# Designing a nanobody against ribosomal protein bL12

The target is a bL12 family ribosomal protein from Candidatus Hodgkinia cicadicola.

Target sequence: MIIGLRVTELMELIKLLELTWNTDTKVQTDQNHHVDLVNNKRYNVRLISIGKNKINVIKEIKNLLNIGLKESKDFIEVLPKMIKEQIERHEADTIKKKFELLDATIEIL

Starting nanobody, numbered sequentially along the chain: DVQLQESGGGLVQAGGSLRLSCAASGSLSSMNEVGWWRQAPGKEREFVARIRDGGDTGLADSVKGRFTISIDSAENTLALQMNRLKPEDTAVYYCFAARGGAYWGQGTQVTVSS

Co-folded model of the target and the binder:
């Protein structure tokens, strides 16, 4: 018997799933005309997991966020966590590639 | 794609215990991280506990000494044993797993009455 799940709780779960899974819309039209006029899209970058290269991920976090070593070690203790917000696509892709080379998992939102 | 399903939530008196379980469609032992998060009404989702590859276990300060996280490899389930529950522990609890992406369960309600 499946009862007790309110519509609002279901809608919140759906929103969480959409945020977690919504990386790209599969249908996109690359209209080069007026791209500058609508090129205000900014991206957020979330670190999901550090993988097996903990020390190197800590180093990359330290460099990326320009914070101390202790703060970097503390940062990765609780994930997932946003590491950059409101940045351009190219920068987000670069960050994702760097961390994925270290076996970490990155999500661009 | 990993599907996660929580169970074991419910209503319990303060000072009581509950054990949450999360069944996974893929091997939990192969994940880079598995864990539990919770969200109280009107609050942001917050970290509760995790296990990383290699057995590295972490718990939020607010639950240390009261909660225990474990993996049952034979059943492929992630468990959260919650003891000495307080009304502040009332929340929807979500199972989480990561490898190549983030996977979340549907959530299970835990309500601790005074």
């Amino acid at each position: 018997m499946i009862i007790g799940l309110r519509v609002t709780e279901l809608m919140e779960l759906i929103k969480l799933l959409e945020l977690t899974w919504n990386t790209d819309t599969k249908v996109q039209t690359d209209q080069n005309h007026h791209v500058d006029l609508v090129n205000n899209k900014r991206y957020n970058v979330r670190l999901i997991s550090i993988g097996k290269n903990k020390i190197n991920v800590i180093k990359e976090i330290k460099n990326l966020l320009n914070i101390g070593l202790k703060e970097s070690k503390d940062f990765i203790e609780v994930l997932p966590k946003m590491i950059k917000e409101q940045i351009e696509r190219h920068e987000a892709d670069t960050i994702k590639k760097k961390f994925e080379l270290l076996d970490a998992t990155i999500e661009i939102l | 794609d990993v599907q996660l399903q929580e169970s074991g939530g419910g209503l319990v008196q303060a000072g009581g215990s509950l054990r949450l379980s999360c069944a996974a469609s893929g091997s939990l032992s192969s994940m880079n991280e598995v864990g539990w998060w919770r969200q109280a009404p009107g609050k942001e989702r917050e970290f509760v506990a995790r296990i990383r590859d290699g057995g590295d276990t972490g718990l939020a300060d607010s639950v240390k000494g009261r909660f225990t996280i474990s993996i049952d490899s034979a059943e492929n389930t992630l468990a959260l044993q919650m003891n000495r529950l307080k009304p502040e522990d009332t929340a929807v609890y979500y199972c989480f797993a990561a490898r190549g992406g983030a996977y979340w369960g549907q959530g299970t309600q835990v309500t601790v009455s005074s």

Every structure and outcome here is a computed prediction, and none has been tested in the laboratory.

## The CDR2 arginines and CDR3

What happens when the starting nanobody takes R50K/A98E? Binder R50, in CDR2, forms a salt bridge with target E77 and hydrogen-bonds to its backbone, while binder A98, in CDR3, only grazes target I48 and S49.

The pair is expected to reduce affinity sharply, and the variant has no reliable bound pose. Lysine keeps the charge but may not reproduce arginine's hydrogen bonding, and glutamate may be unwelcome beside a hydrophobic isoleucine. Either could be responsible.

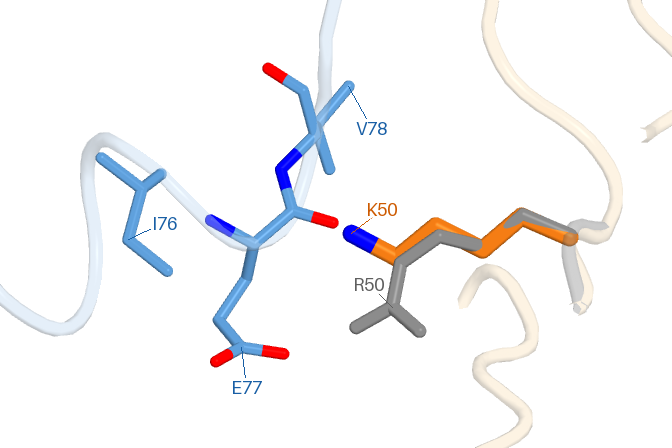
R50K, overlaid on the earlier design's pose near target I76, E77 and V78, with the old side chain gray, the new one orange and target residues blue. Dashes in these pictures mark polar contacts in a single prediction; the text counts only contacts that most of the models share.

How does R52H/Y103V fare? Binder R52, also in CDR2, rests against target I50 and hydrogen-bonds to the backbone of target I76. Binder Y103, in CDR3, has no lasting contact with the target.

This design is expected to hurt binding badly, and its placement is uncertain. Histidine may be too short to reach the backbone, though losing the tyrosine could also disturb the nanobody's own loop.

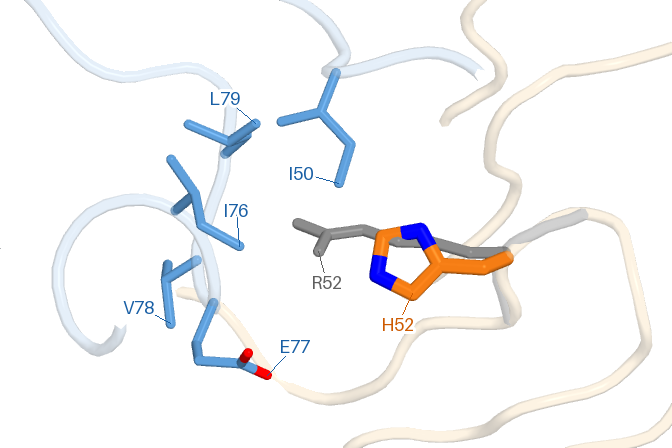
R52H, overlaid on the earlier design's pose, with target I50 and I76 to L79.

What about A98V alone, which enlarges the alanine that brushes target I48 and S49?

It is expected to reduce affinity. The valine does pack against both residues, but binder framework residue W104 loses its contact with target P80. The branched side chain may shift CDR3, gaining one contact at the cost of a more useful one.

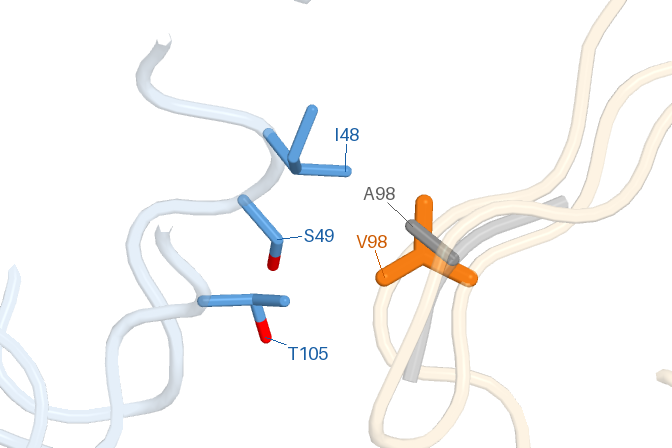
A98V beside target I48, S49 and T105.

## Around target E77 and I48

What does G58L do? Binder G58 lies in CDR2 and makes no consistent contact with the target.

The substitution is expected to enhance affinity, and this design becomes the running best. The leucine packs against target E77, and binder R52 now also leans on E77 and hydrogen-bonds to its backbone. Although glutamate is charged at its tip, its stem is nonpolar. Leucine probably covers that stem and helps settle the arginine nearby.

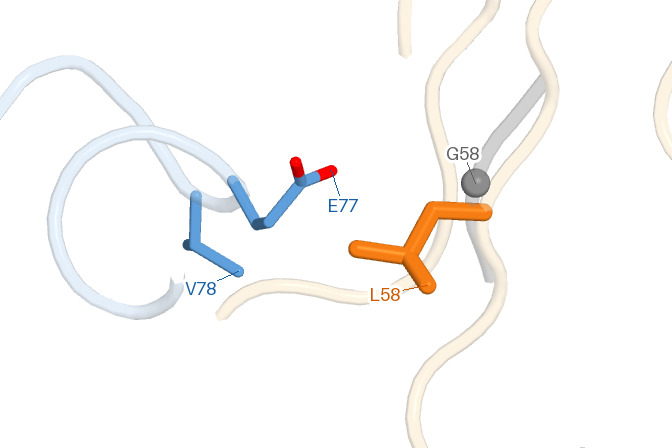
G58L beside target E77 and V78.

With L58 in place, what follows from R52D/G101D? Binder R52 now bonds to the backbone of target I76 and E77, and binder G101, in CDR3, lightly touches target I48 and T105.

Together they are expected to hurt binding severely, leaving no dependable pose. Aspartate cannot donate arginine's hydrogen bonds, and it brings negative charge toward target E77. That is a plausible cause, but the second aspartate may contribute too.

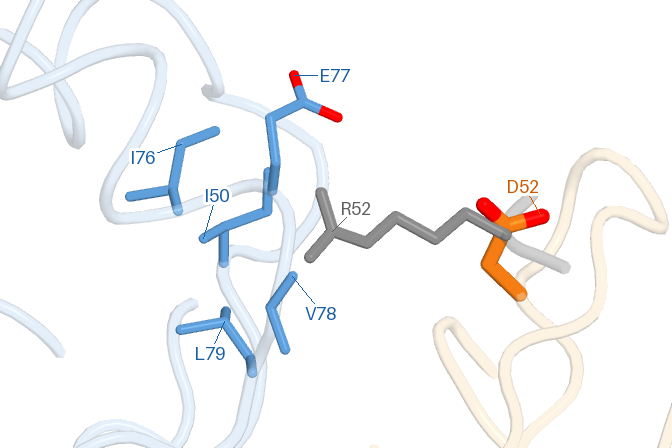
R52D with target I50 and I76 to L79.

How does R52Y/F96M compare? It replaces the same backbone-binding arginine along with binder F96, a CDR3 residue that sits against target P80.

A large loss of affinity is expected, again without a trustworthy pose. Tyrosine lacks arginine's charge and flexible reach, while methionine lacks a flat ring to lay against proline. This design cannot separate the two effects.

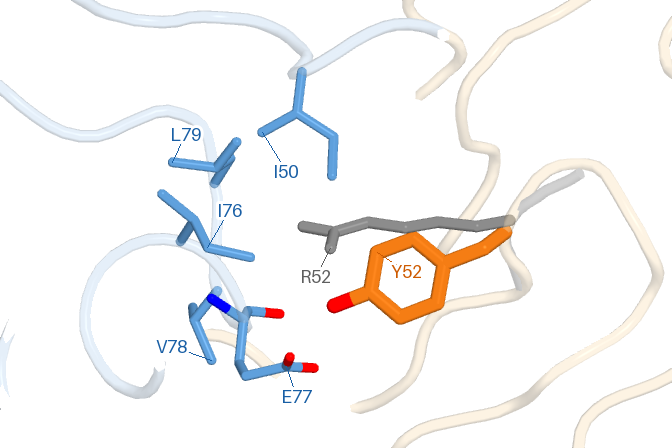
R52Y, overlaid on the earlier design's pose, with target I50 and I76 to L79.

What is the effect of A102R, at a CDR3 alanine that packs against target I48?

On its own, this substitution is expected to hurt binding greatly, and no clear pose emerges. A long, charged side chain probably fits poorly where a methyl group meets a hydrophobic strand residue.

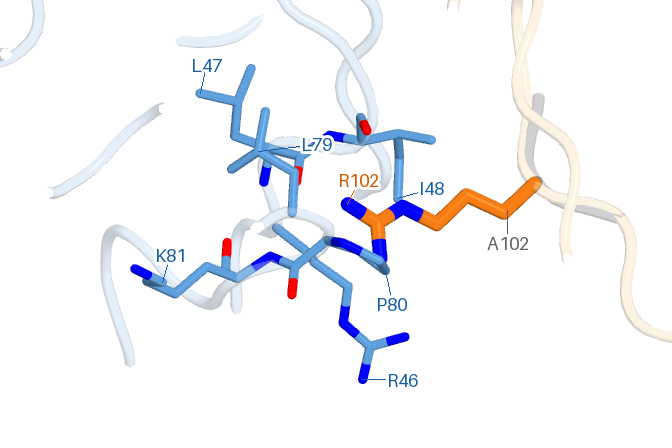
A102R, overlaid on the earlier design's pose, with target R46 to I48 and L79 to K81.

## The target loop at L79 and P80

Does E33N change anything? Binder E33, in CDR1, makes only glancing contact with target L79.

Affinity is expected to stay about the same, so the running best keeps E33. The asparagine hydrogen-bonds to the backbone of target I48 and L79. Meanwhile, binder R52 exchanges its packing and backbone bond at target E77 for a salt bridge, and comes close to the like charge of target K54. The gains and losses may simply cancel.

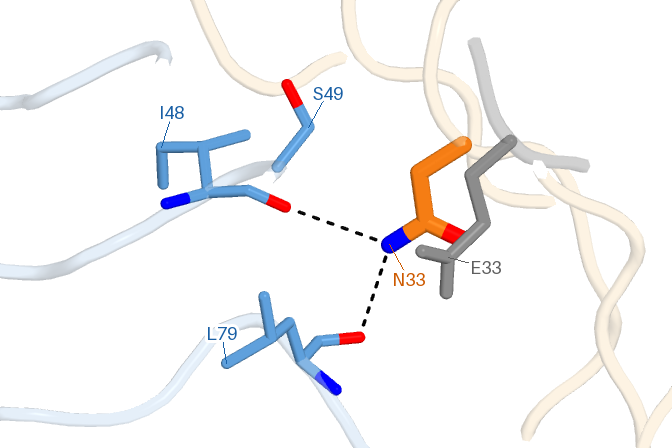
E33N beside target I48, S49 and L79.

What does F96M do by itself, replacing the ring on target P80 while binder R52 stays?

It is expected to reduce affinity substantially. The methionine only skims target L79 and P80. Aromatic faces stack well against proline rings, and a flexible chain seems a poor replacement here. This substitution could therefore account for the earlier R52Y/F96M result, which says little about tyrosine itself.

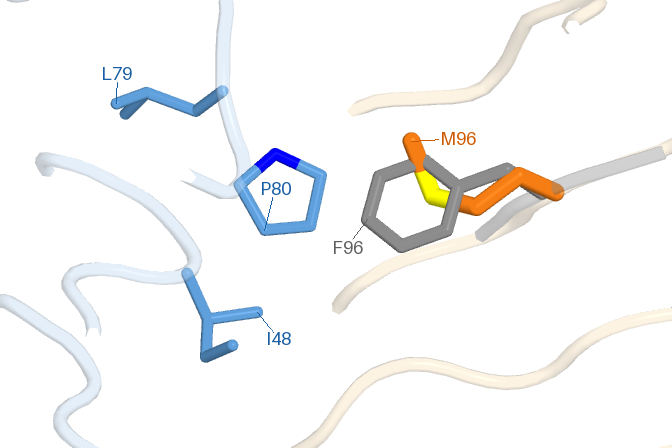
F96M beside target I48, L79 and P80.

And R52F/F96L? Here the binder arginine that bonds to target I76 and E77 becomes aromatic, while the phenylalanine on target P80 becomes aliphatic.

The combination is expected to hurt binding heavily, and the complex has no well-defined arrangement. Phenylalanine cannot supply the arginine's hydrogen bonds, and leucine may cover the proline less well. The share due to each is unknown.

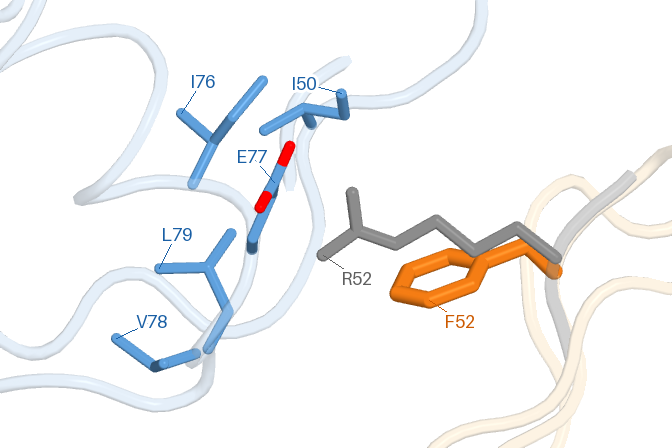
R52F with target I50 and I76 to L79.

## The target strands at S49, T105 and E107

What comes of G100S/A102G in CDR3? Binder G100 just reaches target T105, and binder A102 rests on target I48.

This pair is expected to help binding, and both substitutions join L58 in the running best. Binder S100 still only grazes T105, but the backbone of binder G102 now hydrogen-bonds to target E107, and that of binder R99 to target T105. The loop may be settling closer to the strand, perhaps through glycine's small size and flexibility. Neither substitution is tested alone, so the credit belongs to the pair.

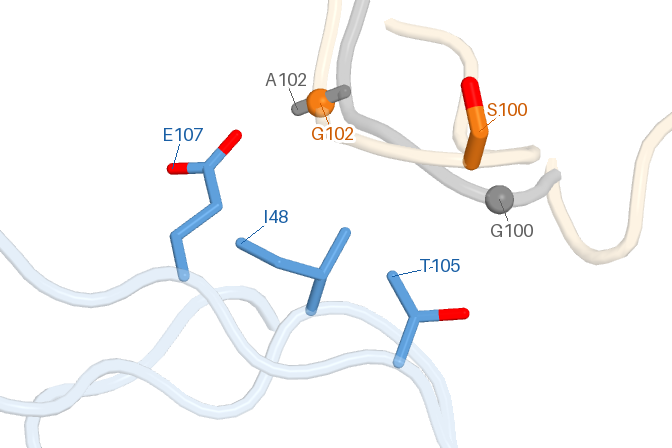
A102G and G100S beside target I48, T105 and E107.

How does N32D fare, at a CDR1 asparagine that hydrogen-bonds to target S49?

It is expected to leave affinity essentially unchanged and is not carried forward. The aspartate keeps the hydrogen bond and packs against S49, while binder D53 forms a salt bridge with target K52. A serine hydroxyl can partner either side chain, which may explain the tolerance. The added contacts bring no evident benefit.

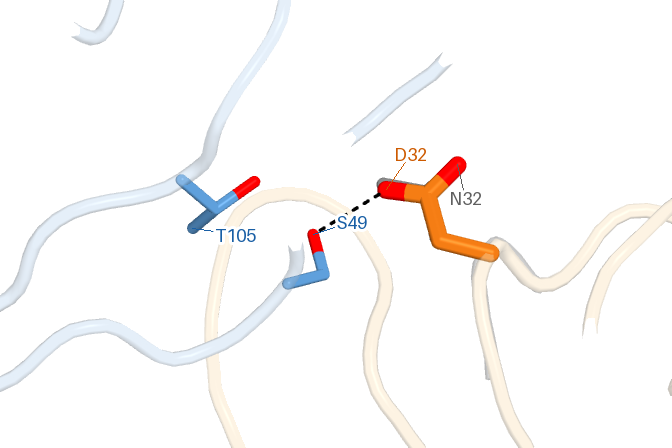
N32D beside target S49 and T105.

What about F96L/G101D? Binder F96 lies against target P80, and binder G101 now brushes target I48, T105 and E107.

Affinity is expected to fall steeply. Like methionine before it, the leucine makes only faint contact with target L79 and P80, and the aspartate retains just a light touch on target T105. Losing the ring fits the F96M result, but an acid near target E107 could also be costly.

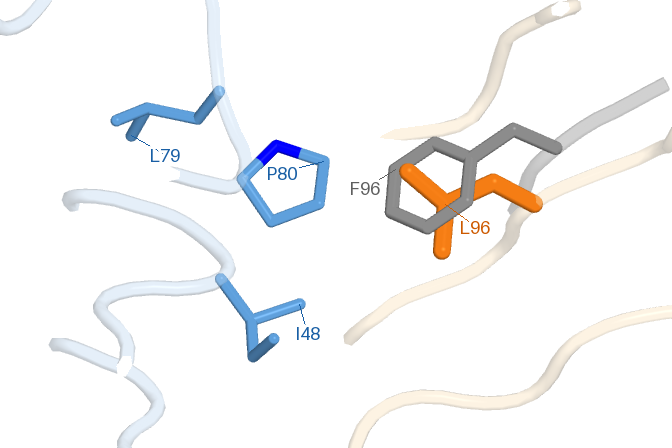
F96L beside target I48, L79 and P80.

## Near target I48 and the I76 to L79 stretch

What happens with E33W, which puts a large aromatic group where the binder's glutamate grazes target L79?

It is expected to hurt binding considerably. The tryptophan packs widely, against target S49, E77, V78 and L79. However, binder N32 loses its bond to target S49, and binder R52 lets go of the backbone of target I76 and E77, bonding to that of target G51 instead. Since the smaller asparagine is tolerated here, bulk that displaces neighboring contacts is the likely problem.

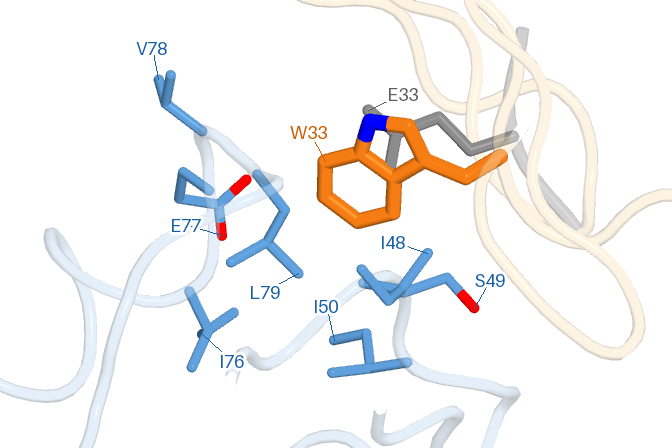
E33W with target I48 to I50 and I76 to L79.

How does G102N compare with the running best, in which the backbone of binder G102 hydrogen-bonds to target E107?

A marked drop in affinity is expected. The asparagine packs on target I48 and itself hydrogen-bonds to E107, so the contacts alone do not explain the loss. Taken with A102R, the result suggests that this position suits only very small residues.

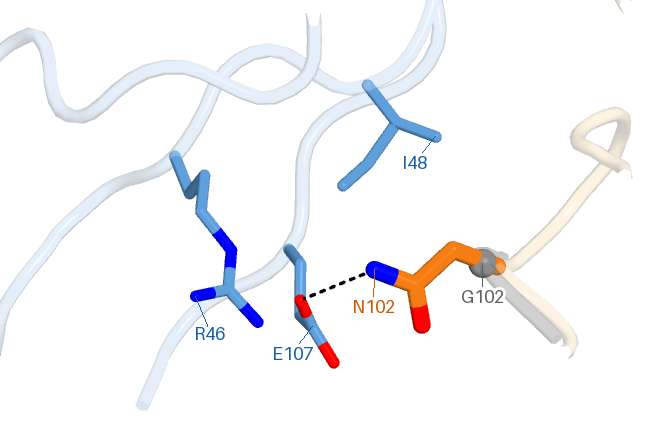
G102N, with the old binder overlaid on the new pose, near target R46, I48 and E107.

What does R52K do? It keeps the positive charge of the binder arginine that packs on target E77 and bonds to the backbone of I76 and E77.

Even this conservative substitution is expected to reduce affinity greatly. The lysine keeps the bond to target I76 and forms a salt bridge with E77, but lacks the packing and backbone bond there. Arginine undergoes a similar exchange in the E33N design without a net penalty, so those contacts are an incomplete explanation. Its broad, flat guanidinium group may fit in a way that charge alone cannot.

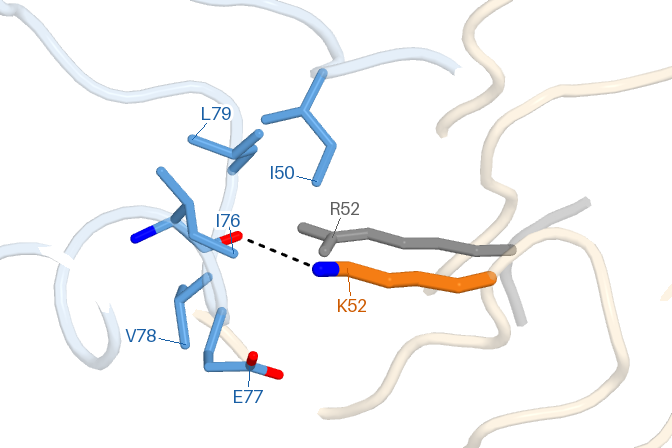
R52K with target I50 and I76 to L79.

## The whole interface

The best design overall carries G58L/G100S/A102G. It is expected to bind much more strongly than the starting nanobody, although its modelled interface is only moderately certain.

Final sequence: DVQLQESGGGLVQAGGSLRLSCAASGSLSSMNEVGWWRQAPGKEREFVARIRDGGDTLLADSVKGRFTISIDSAENTLALQMNRLKPEDTAVYYCFAARSGGYWGQGTQVTVSS

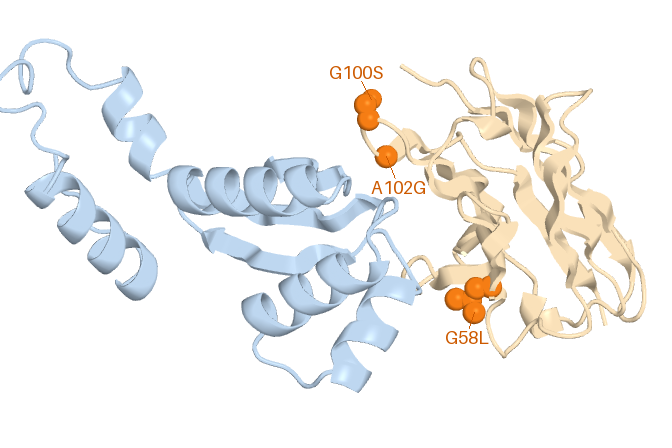
The final complex, with the target pale blue, the binder pale orange and the side chains that differ from the start as orange spheres.

Around target I76 and E77, the predictions favor arginine at binder position 52 and leucine at 58. Binder R50 supplies a salt bridge and a backbone bond, though it is never changed alone. At target V78 to P80, they favor an aromatic surface, with phenylalanine at binder position 96 alongside the untested framework residues W37, F47 and W104.

Along target T105 and E107, the predictions favor a CDR3 that bonds through its backbone, with S100 and G102 together and a small alanine at 98. In CDR1, either asparagine or aspartate at 32 can meet target S49, and either glutamate or asparagine suits 33.

The changes to avoid are replacing binder R52, removing the ring at 96, and adding bulk at 33, 98 or 102. On this target, new contacts are a poor guide to predicted affinity, especially when they displace those already holding the interface together.